Substitutions in a nanobody directed at ferrous iron transport protein A

The target was ferrous iron transport protein A from Eubacteriales.

Target sequence: MKENLHATKKANALCDLKKGQFGCVNGLDSSEGMNRRLQDIGLIEGTTVECVQLSPGGELAAYLVRGAVMALRTEDAAKVYINKM

Starting nanobody, numbered sequentially: QVQLQESGGGLVQAGGSLRLSCVASGRITSRYLMVWFRQAPGKERKFVAAILIGDTSYAESVKGRFTISRDNAKNTVHLQMNSLKPEDTAVYYCHSVDMDTQKYYWGKGTQVTVSS

This is the structural model for those sequences.
């Protein structure tokens, strides 16, 4: 968990990206196993991520990370911290 | 379970057009995100376009030149590629993501070569 007391009171999360918006990963706050899986597919600090689609129900979104698209549930995306670009 | 097969690749002169097709063997529903990626030799695979239902997304390098569409009755996704450039040369892959189950499927690819 990373906290920046000067920057914001609430960290921006991956789930805050709308379609077409970009973010730069700055931390993960999921379980140890989930964090490892997310890091293995490229969600590590400094990585640029784009939200390329939202599901109709809003429960999932598709994110472009380098050469892969991943679907994450909102609850999981909420634990991936980003700086919006 | 879904199997994807691309077709429509080939050799074309710069400025020309090609239409790629991706036929799915299993039923694709409105919950499937359908994606085109491309990979040039020795380069990383890159996103080209995606469609979920009728909502589309494009890589900046192809906006205005490429159009993704889907025909759910035929279980087919298309990529219309206009104003082709030599830098569009790549193997184009069809990719699908089941947004309900988070299962992922890849096609075997079709070669597009754009000569100058």
């Amino acid at each position: 968990m990373k906290e920046n007391l000067h920057a914001t009171k609430k960290a921006n999360a991956l789930c805050d990206l709308k379609k077409g918006q970009f973010g730069c990963v700055n931390g993960l706050d999921s379980s140890e196993g989930m964090n490892r899986r997310l890091q293995d597919i490229g969600l590590i600090e400094g990585t640029t991520v784009e939200c390329v689609q939202l599901s109709p129900g809003g429960e999932l979104a598709a994110y472009l990370v380098r050469g892969a698209v991943m679907a994450l549930r909102t609850e999981d995306a909420a634990k991936v911290y980003i700086n919006k670009m | 379970q879904v199997q994807l097969q691309e077709s429509g690749g080939g050799l074309v002169q710069a400025g020309g057009s090609l239409r790629l097709s991706c036929v799915a063997s299993g039923r694709i529903t409105s919950r499937y995100l359908m994606v085109w990626f491309r990979q040039a030799p020795g380069k990383e695979r890159k996103f080209v376009a995606a469609i979920l239902i009728g909502d589309t997304s494009y890589a900046e390098s192809v906006k205005g030149r490429f159009t993704i569409s889907r025909d759910n009755a035929k279980n087919t996704v298309h990529l219309q590629m206009n104003s082709l450039k030599p830098e569009d040369t790549a193997v184009y892959y069809c990719h699908s993501v089941d947004m309900d189950t988070q299962k992922y499927y890849w096609g075997k690819g079709t070669q597009v070569t754009v000569s100058s």

All structures and effects reported here were computed rather than measured, and remain unverified predictions.

The first variant combined D98N and Y104I in CDR3. Asp98 had no stable contact with the target, and Tyr104 lay against target Met70. As a result of the pair, predicted affinity rose, and this variant became the reference. Ile104 kept the Met70 contact, Asn98 made none, and binder His95 gained a hydrogen bond to the backbone of target Val69. The smaller residue at 104 may have let that strand approach more closely.

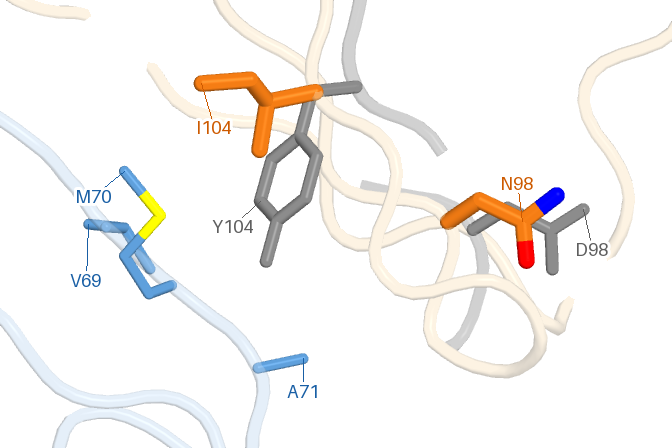
Y104I and D98N near target Val69, Met70 and Ala71, with old side chains gray, new ones orange and target residues blue. Here and below, any dashes link polar atoms that lie close in one sampled model; the text counts only contacts that most of the models share.

D100R, Q102D and I104Q followed in the same loop. Asp100 had no lasting contact, Gln102 touched target Ala71 and hydrogen-bonded to its backbone, and Ile104 met target Met70. Carrying these substitutions, the nanobody was predicted to bind more strongly, and it became the reference. Asp102 kept the Ala71 interactions, touched Met70 and formed a salt bridge with Arg37 on a target helix. Gln104 bonded to the target Val69 backbone, and Arg100 grazed target Leu60. The new charge pair plausibly helped offset the loss of the His95 bond and of a salt bridge between binder Arg31 and target Glu59.

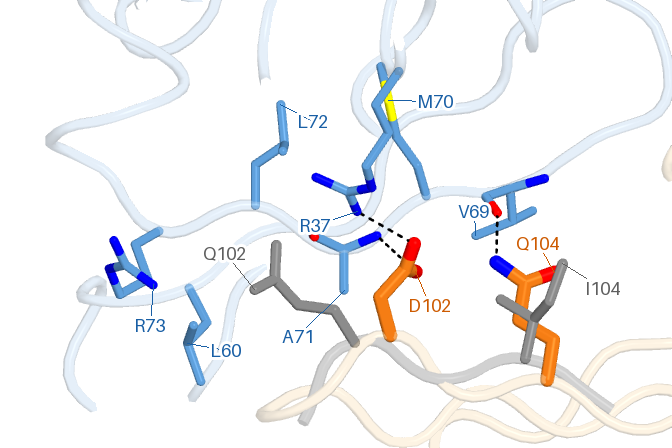
Q102D and I104Q with target Arg37, Val69, Met70 and Ala71.

S57T in CDR2 was paired with Q104D. Ser57 and Gln104 hydrogen-bonded to the target backbone at Val52 and Val69, respectively. Predicted binding after these changes was much weaker, and the model could not place the nanobody reliably. A negative charge beside the target's backbone carbonyls may have been unfavorable, although the two substitutions were not separated.

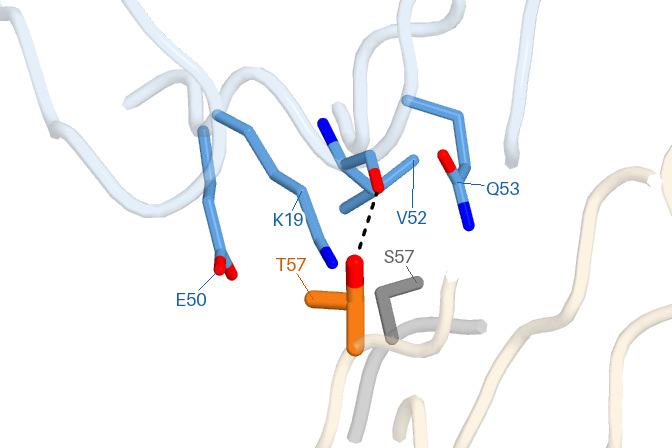
S57T near target Lys19, Val52 and Gln53.

A50T, L52A and V97F changed three nonpolar residues. Ala50 brushed target Gln53, Leu52 rested against it, and Val97 contacted target Val69. As a result, modelled affinity fell sharply, and no dependable complex emerged. Alanine probably covered less of Gln53, while phenylalanine may have crowded Val69.

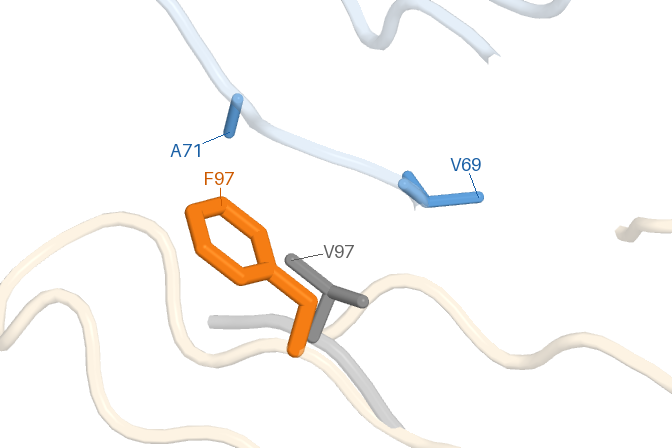
V97F, laid onto the reference pose, with target Val69 and Ala71.

S30D and R31D in CDR1 accompanied T56P in CDR2. Ser30 and Arg31 had no persistent contacts in the reference, while the Thr56 backbone hydrogen-bonded to target Lys19. With all three, the nanobody was predicted to be a stronger binder, and it became the reference. Pro56 retained the bond and neither aspartate engaged the target, so the contacts did not explain the gain. Proline may have stiffened CDR2 in a suitable shape, or the added negative charge may have helped at a distance.

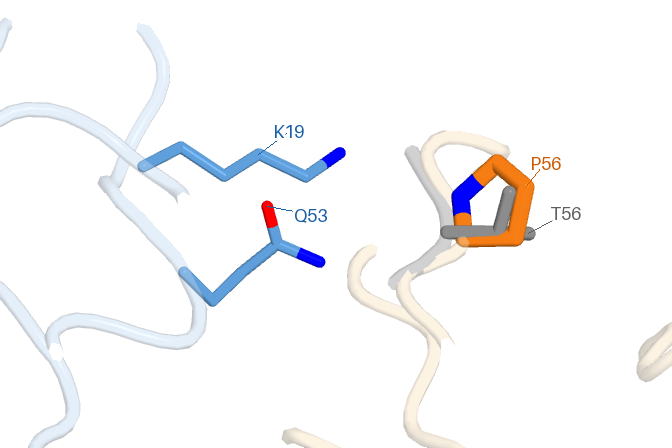
T56P beside target Lys19 and Gln53.

The next variant carried L52G, V97I and D102S. Leu52 lay on target Gln53, Val97 on target Val69, and Asp102 linked target Arg37, Met70 and Ala71. Computed binding was much weaker. Ile97 still met Val69, but Gly52 and Ser102 made only glancing contacts, and the salt bridge was gone. The nanobody shifted, gaining contacts through Asp55 and Met99 while its framework residues Phe37, Arg45 and Phe47 lost theirs with target Leu64, Gly67 and Val52. Trimming side chains in both loops probably loosened its seating.

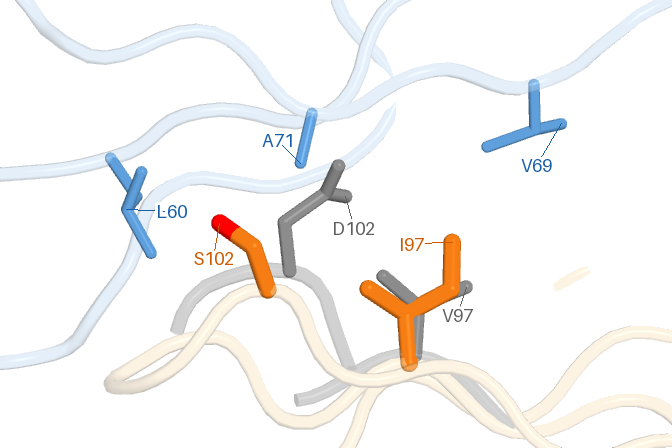
D102S and V97I near target Leu60, Val69 and Ala71, with the reference laid onto the new pose.

S57T was then combined with D102R and K103A. Ser57 bonded to the target Val52 backbone, Asp102 paired with target Arg37, and Lys103 had no regular partner. These substitutions brought a large loss of predicted affinity. Thr57 kept its bond and also touched target Lys19 and Val52, while Ala103 made no contact. Arg102 still bonded to the target Ala71 backbone, but lost the salt bridge and sat near target Arg73. Reversing the charge in this basic region was the likeliest cause.

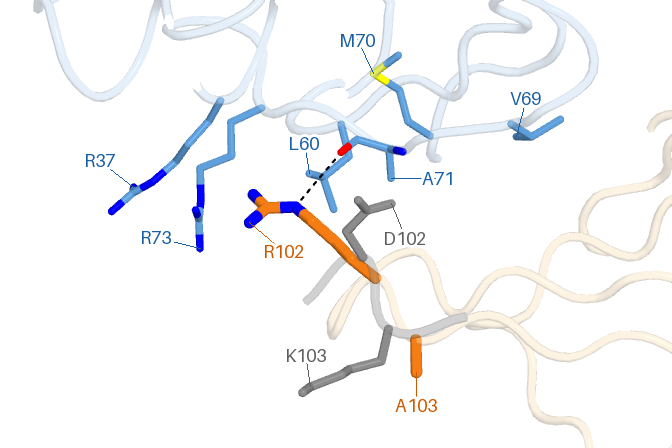
D102R and K103A with target Arg37, Ala71 and Arg73.

L33W in CDR1 came with R100G and D102T. Leu33 contacted target Gln53, Arg100 lay close to the like-charged target Arg73, and Asp102 held the bridge to target Arg37. Carrying this set, the nanobody was expected to bind far more weakly, and its position was uncertain. Any relief of repulsion at 100 was apparently outweighed, perhaps by the missing carboxylate or the bulk of tryptophan.

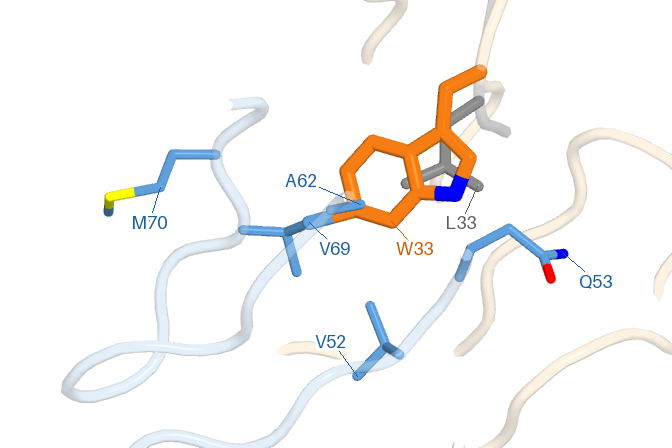
L33W near target Val52, Gln53 and Ala62.

I53L, D55Y and Q104W spanned two loops. Ile53 touched target Pro56, Asp55 formed a salt bridge with target Lys19 and a backbone hydrogen bond to target Gln53, and Gln104 bonded to target Val69. Modelled binding afterward was far weaker, with no trustworthy placement. Tyrosine could not replace the charge pair, and both aromatic rings may have been hard to accommodate.

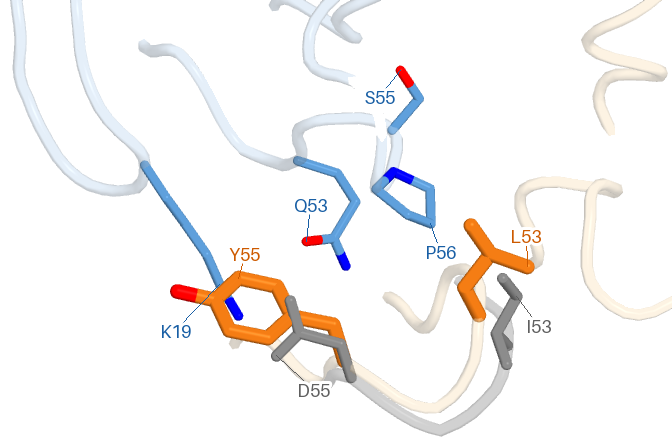
D55Y and I53L, laid onto the reference pose, with target Lys19, Gln53 and Pro56.

Another variant introduced P56Q, S57G and R100N. Pro56 and Ser57 hydrogen-bonded to target Lys19 and Val52, and Arg100 neighbored target Arg73. As a result of these changes, predicted affinity dropped steeply, and the binding mode was unresolved. Glycine lacked the serine hydroxyl and, together with the removal of proline, probably made CDR2 more flexible.

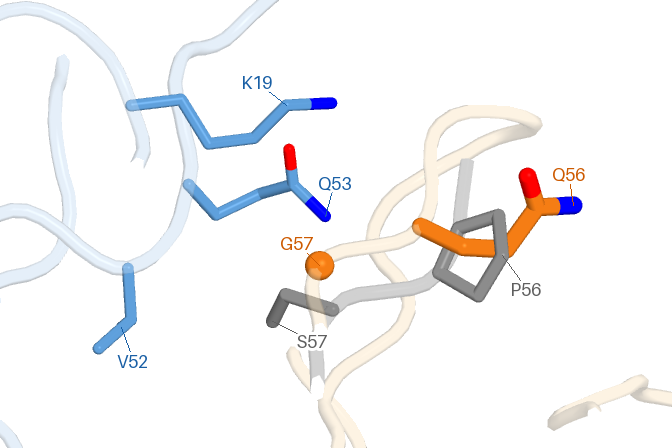
S57G and P56Q near target Lys19, Val52 and Gln53.

I53K, D55E and S57W all fell within CDR2, where the original residues engaged target Pro56, Lys19 and Val52, respectively. This nanobody was predicted to be a much weaker binder, and the model did not settle on a complex. Glutamate preserved the charge but lengthened its reach, and tryptophan probably could not fit where serine had approached the target backbone.

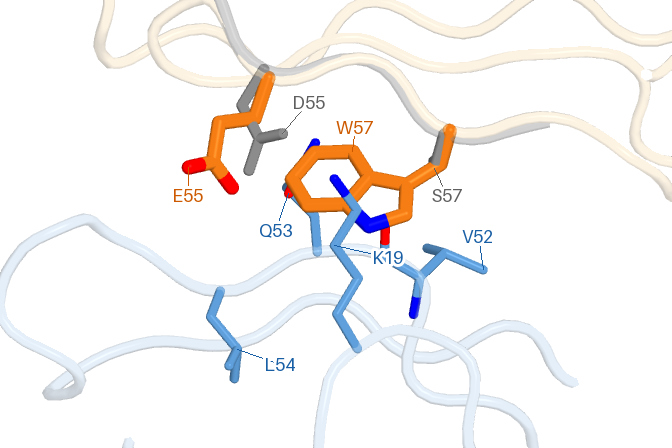
S57W and D55E, laid onto the reference pose, with target Lys19, Val52 and Gln53.

I51H and L52T were tested with M99W. Ile51 skimmed target Gln53, Leu52 lay against it, and Met99 covered target Leu60, Ala61 and Ala62. Predicted binding was much weaker. His51 remained marginal, Thr52 made a backbone bond to Gln53 and touched target Pro56, and Trp99 spread additionally over target Gln53, Leu54, Ser55 and Ala71. However, the Asp55 salt bridge and the hydrogen bonds of binder Pro56 and Arg45 disappeared. The broader contact, and new bonds from Asp55 and Ser57, apparently did not compensate.

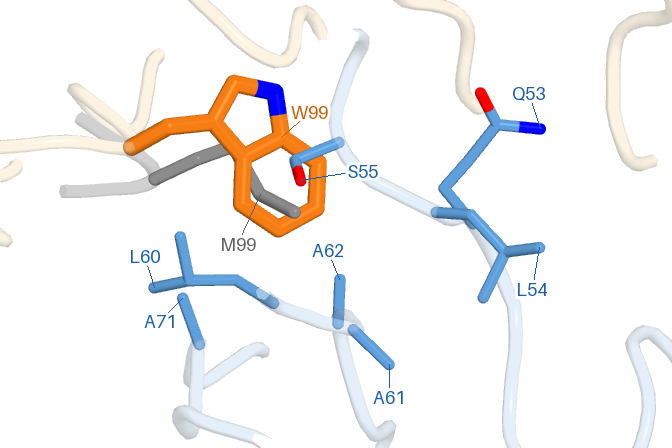
M99W with target Gln53, Leu54, Ser55, Leu60, Ala61, Ala62 and Ala71.

P56T and R100D restored two starting residues, alongside M99V. Pro56 bonded to target Lys19, Met99 lay across target Leu60 to Ala62, and Arg100 was near target Arg73. The combination caused a large loss of computed affinity and left the pose in doubt. Because Thr56 and Asp100 had supported a complex earlier, suspicion fell on the short, branched valine, which may not have reached the nonpolar patch.

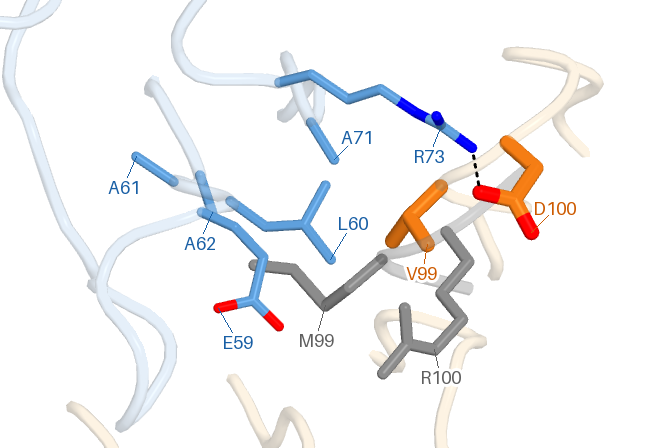
M99V and R100D near target Leu60, Ala61, Ala62 and Arg73.

I53N, N98H and D102P came next. Ile53 contacted target Pro56, Asn98 lightly touched target Ala71, and Asp102 engaged target Arg37, Met70 and Ala71. Carrying them, the nanobody was predicted to bind more weakly than the reference. Asn53 and His98 kept their predecessors' contacts, and Met99 and Arg100 gained contact with target Ala71 and Leu60. Pro102 had no steady partner, and Gln104 lost its bond to target Val69, suggesting that proline both removed the charge pair and disturbed CDR3.

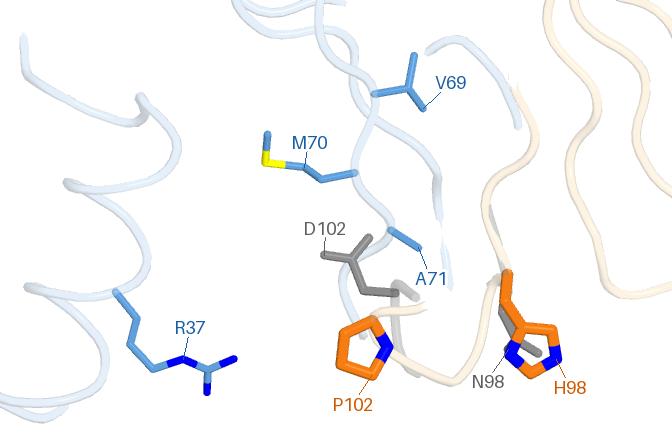
D102P and N98H with target Arg37, Val69, Met70 and Ala71.

L52D, I53L and D55A altered residues that met target Gln53, Pro56 and Lys19, respectively. Binding after these substitutions was modelled as far weaker, without a credible pose. Alanine could not form the Lys19 salt bridge, and aspartate at 52 probably put a charge where a nonpolar surface had fitted.

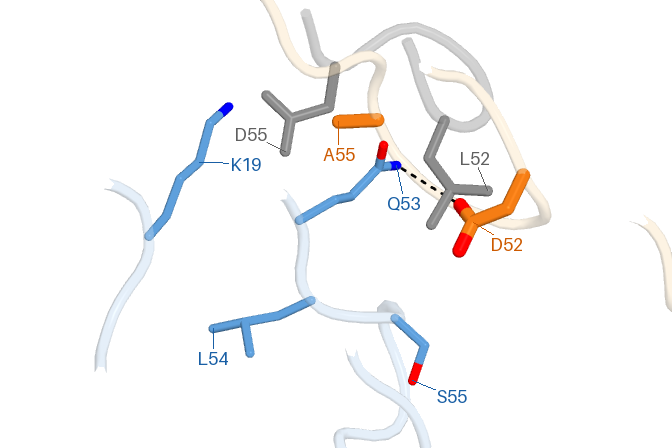
L52D and D55A near target Lys19, Gln53 and Leu54.

A50L was combined with D55N and P56Q. Ala50 made slight contact with target Gln53, while Asp55 and Pro56 both held target Lys19. As a result, expected affinity declined greatly, and no reliable arrangement was found. Asparagine kept the shape of aspartate without its charge, which may have mattered, although leucine could also have caused crowding.

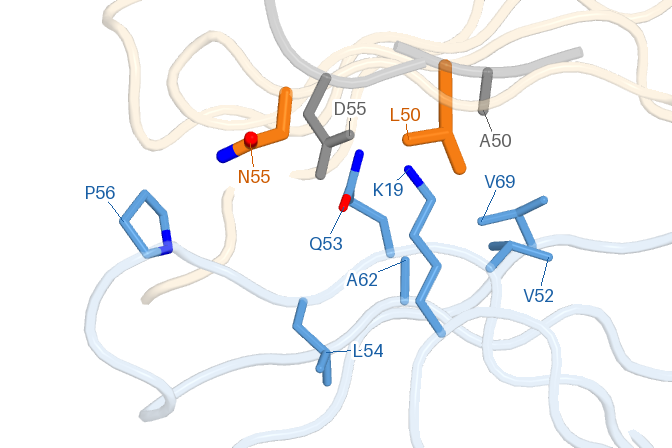
D55N and A50L with target Lys19, Val52 and Gln53.

L52E, S57F and D102N replaced residues that engaged target Gln53, Val52 and Arg37, respectively. With these, the nanobody was predicted to be a far weaker binder and could not be positioned with confidence. Phenylalanine offered no hydroxyl, asparagine could not form a salt bridge, and glutamate added charge at a nonpolar position, so any of them could have contributed.

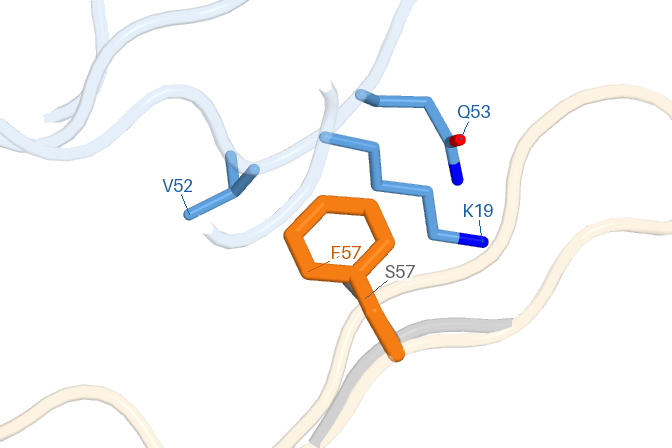
S57F, laid onto the reference pose, near target Lys19, Val52 and Gln53.

A50I, P56I and S57R enlarged three CDR2 residues. Ala50 grazed target Gln53, Pro56 bonded to target Lys19, and Ser57 bonded to the target Val52 backbone. Predicted binding was much weaker, and the complex was poorly defined. Arginine may have been too long for this site and repelled by Lys19.

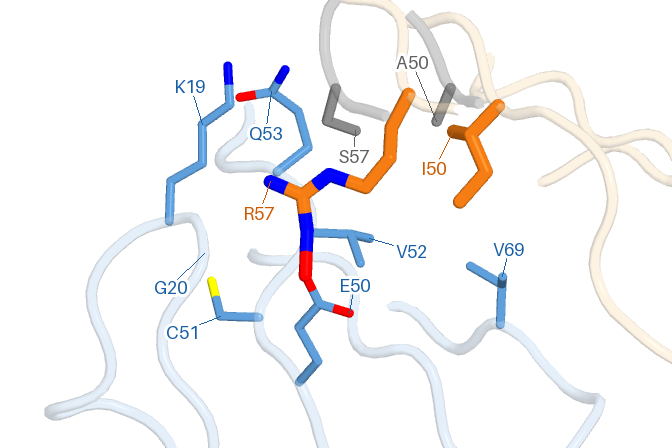
S57R and A50I near target Lys19, Val52 and Gln53.

The best design overall was the reference established by S30D, R31D and T56P, which also carried D98N, D100R, Q102D and Y104Q relative to the start. It had a confidently modelled interface and was predicted to bind far more strongly than the starting nanobody.

Final sequence: QVQLQESGGGLVQAGGSLRLSCVASGRITDDYLMVWFRQAPGKERKFVAAILIGDPSYAESVKGRFTISRDNAKNTVHLQMNSLKPEDTAVYYCHSVNMRTDKQYWGKGTQVTVSS

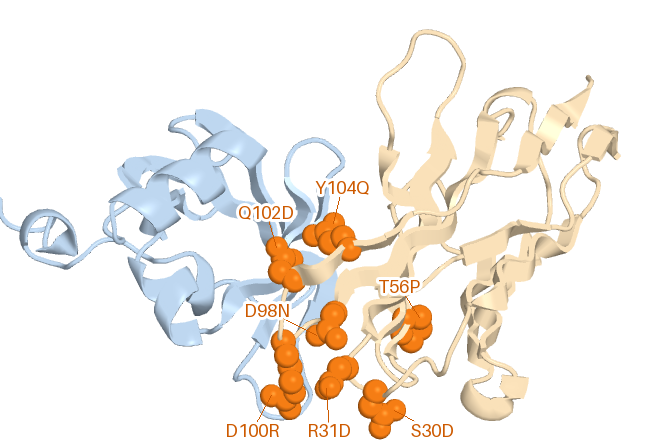
The final complex, with the target pale blue, the nanobody pale orange and side chains that differ from the start as orange spheres.

Because substitutions were always made in groups, the preferences at single positions remained inferences. The predictions favored two acidic anchors on the binder, Asp55 facing target Lys19 and Asp102 facing target Arg37. They also favored polar groups able to bond with the target backbone: Ser57 at Val52, Arg45 at Gly67, Gln104 at Val69 and Asp102 at Ala71. Binder Pro56 preserved a further backbone bond to Lys19.

Between these points, the predictions favored moderately sized nonpolar residues, with binder Leu33 and Leu52 on target Gln53, Ile53 on Pro56, Val97 on Val69 and Met99 across Leu60 to Ala62. Framework Phe37 and Phe47, which were never varied, covered the target surface around Val52, Leu64 and Val69. The changes to avoid, on these predictions, were replacing either anchoring aspartate, shortening or charging position 52, and adding bulk at 50, 57 or 99, even where a larger side chain touched more of the target.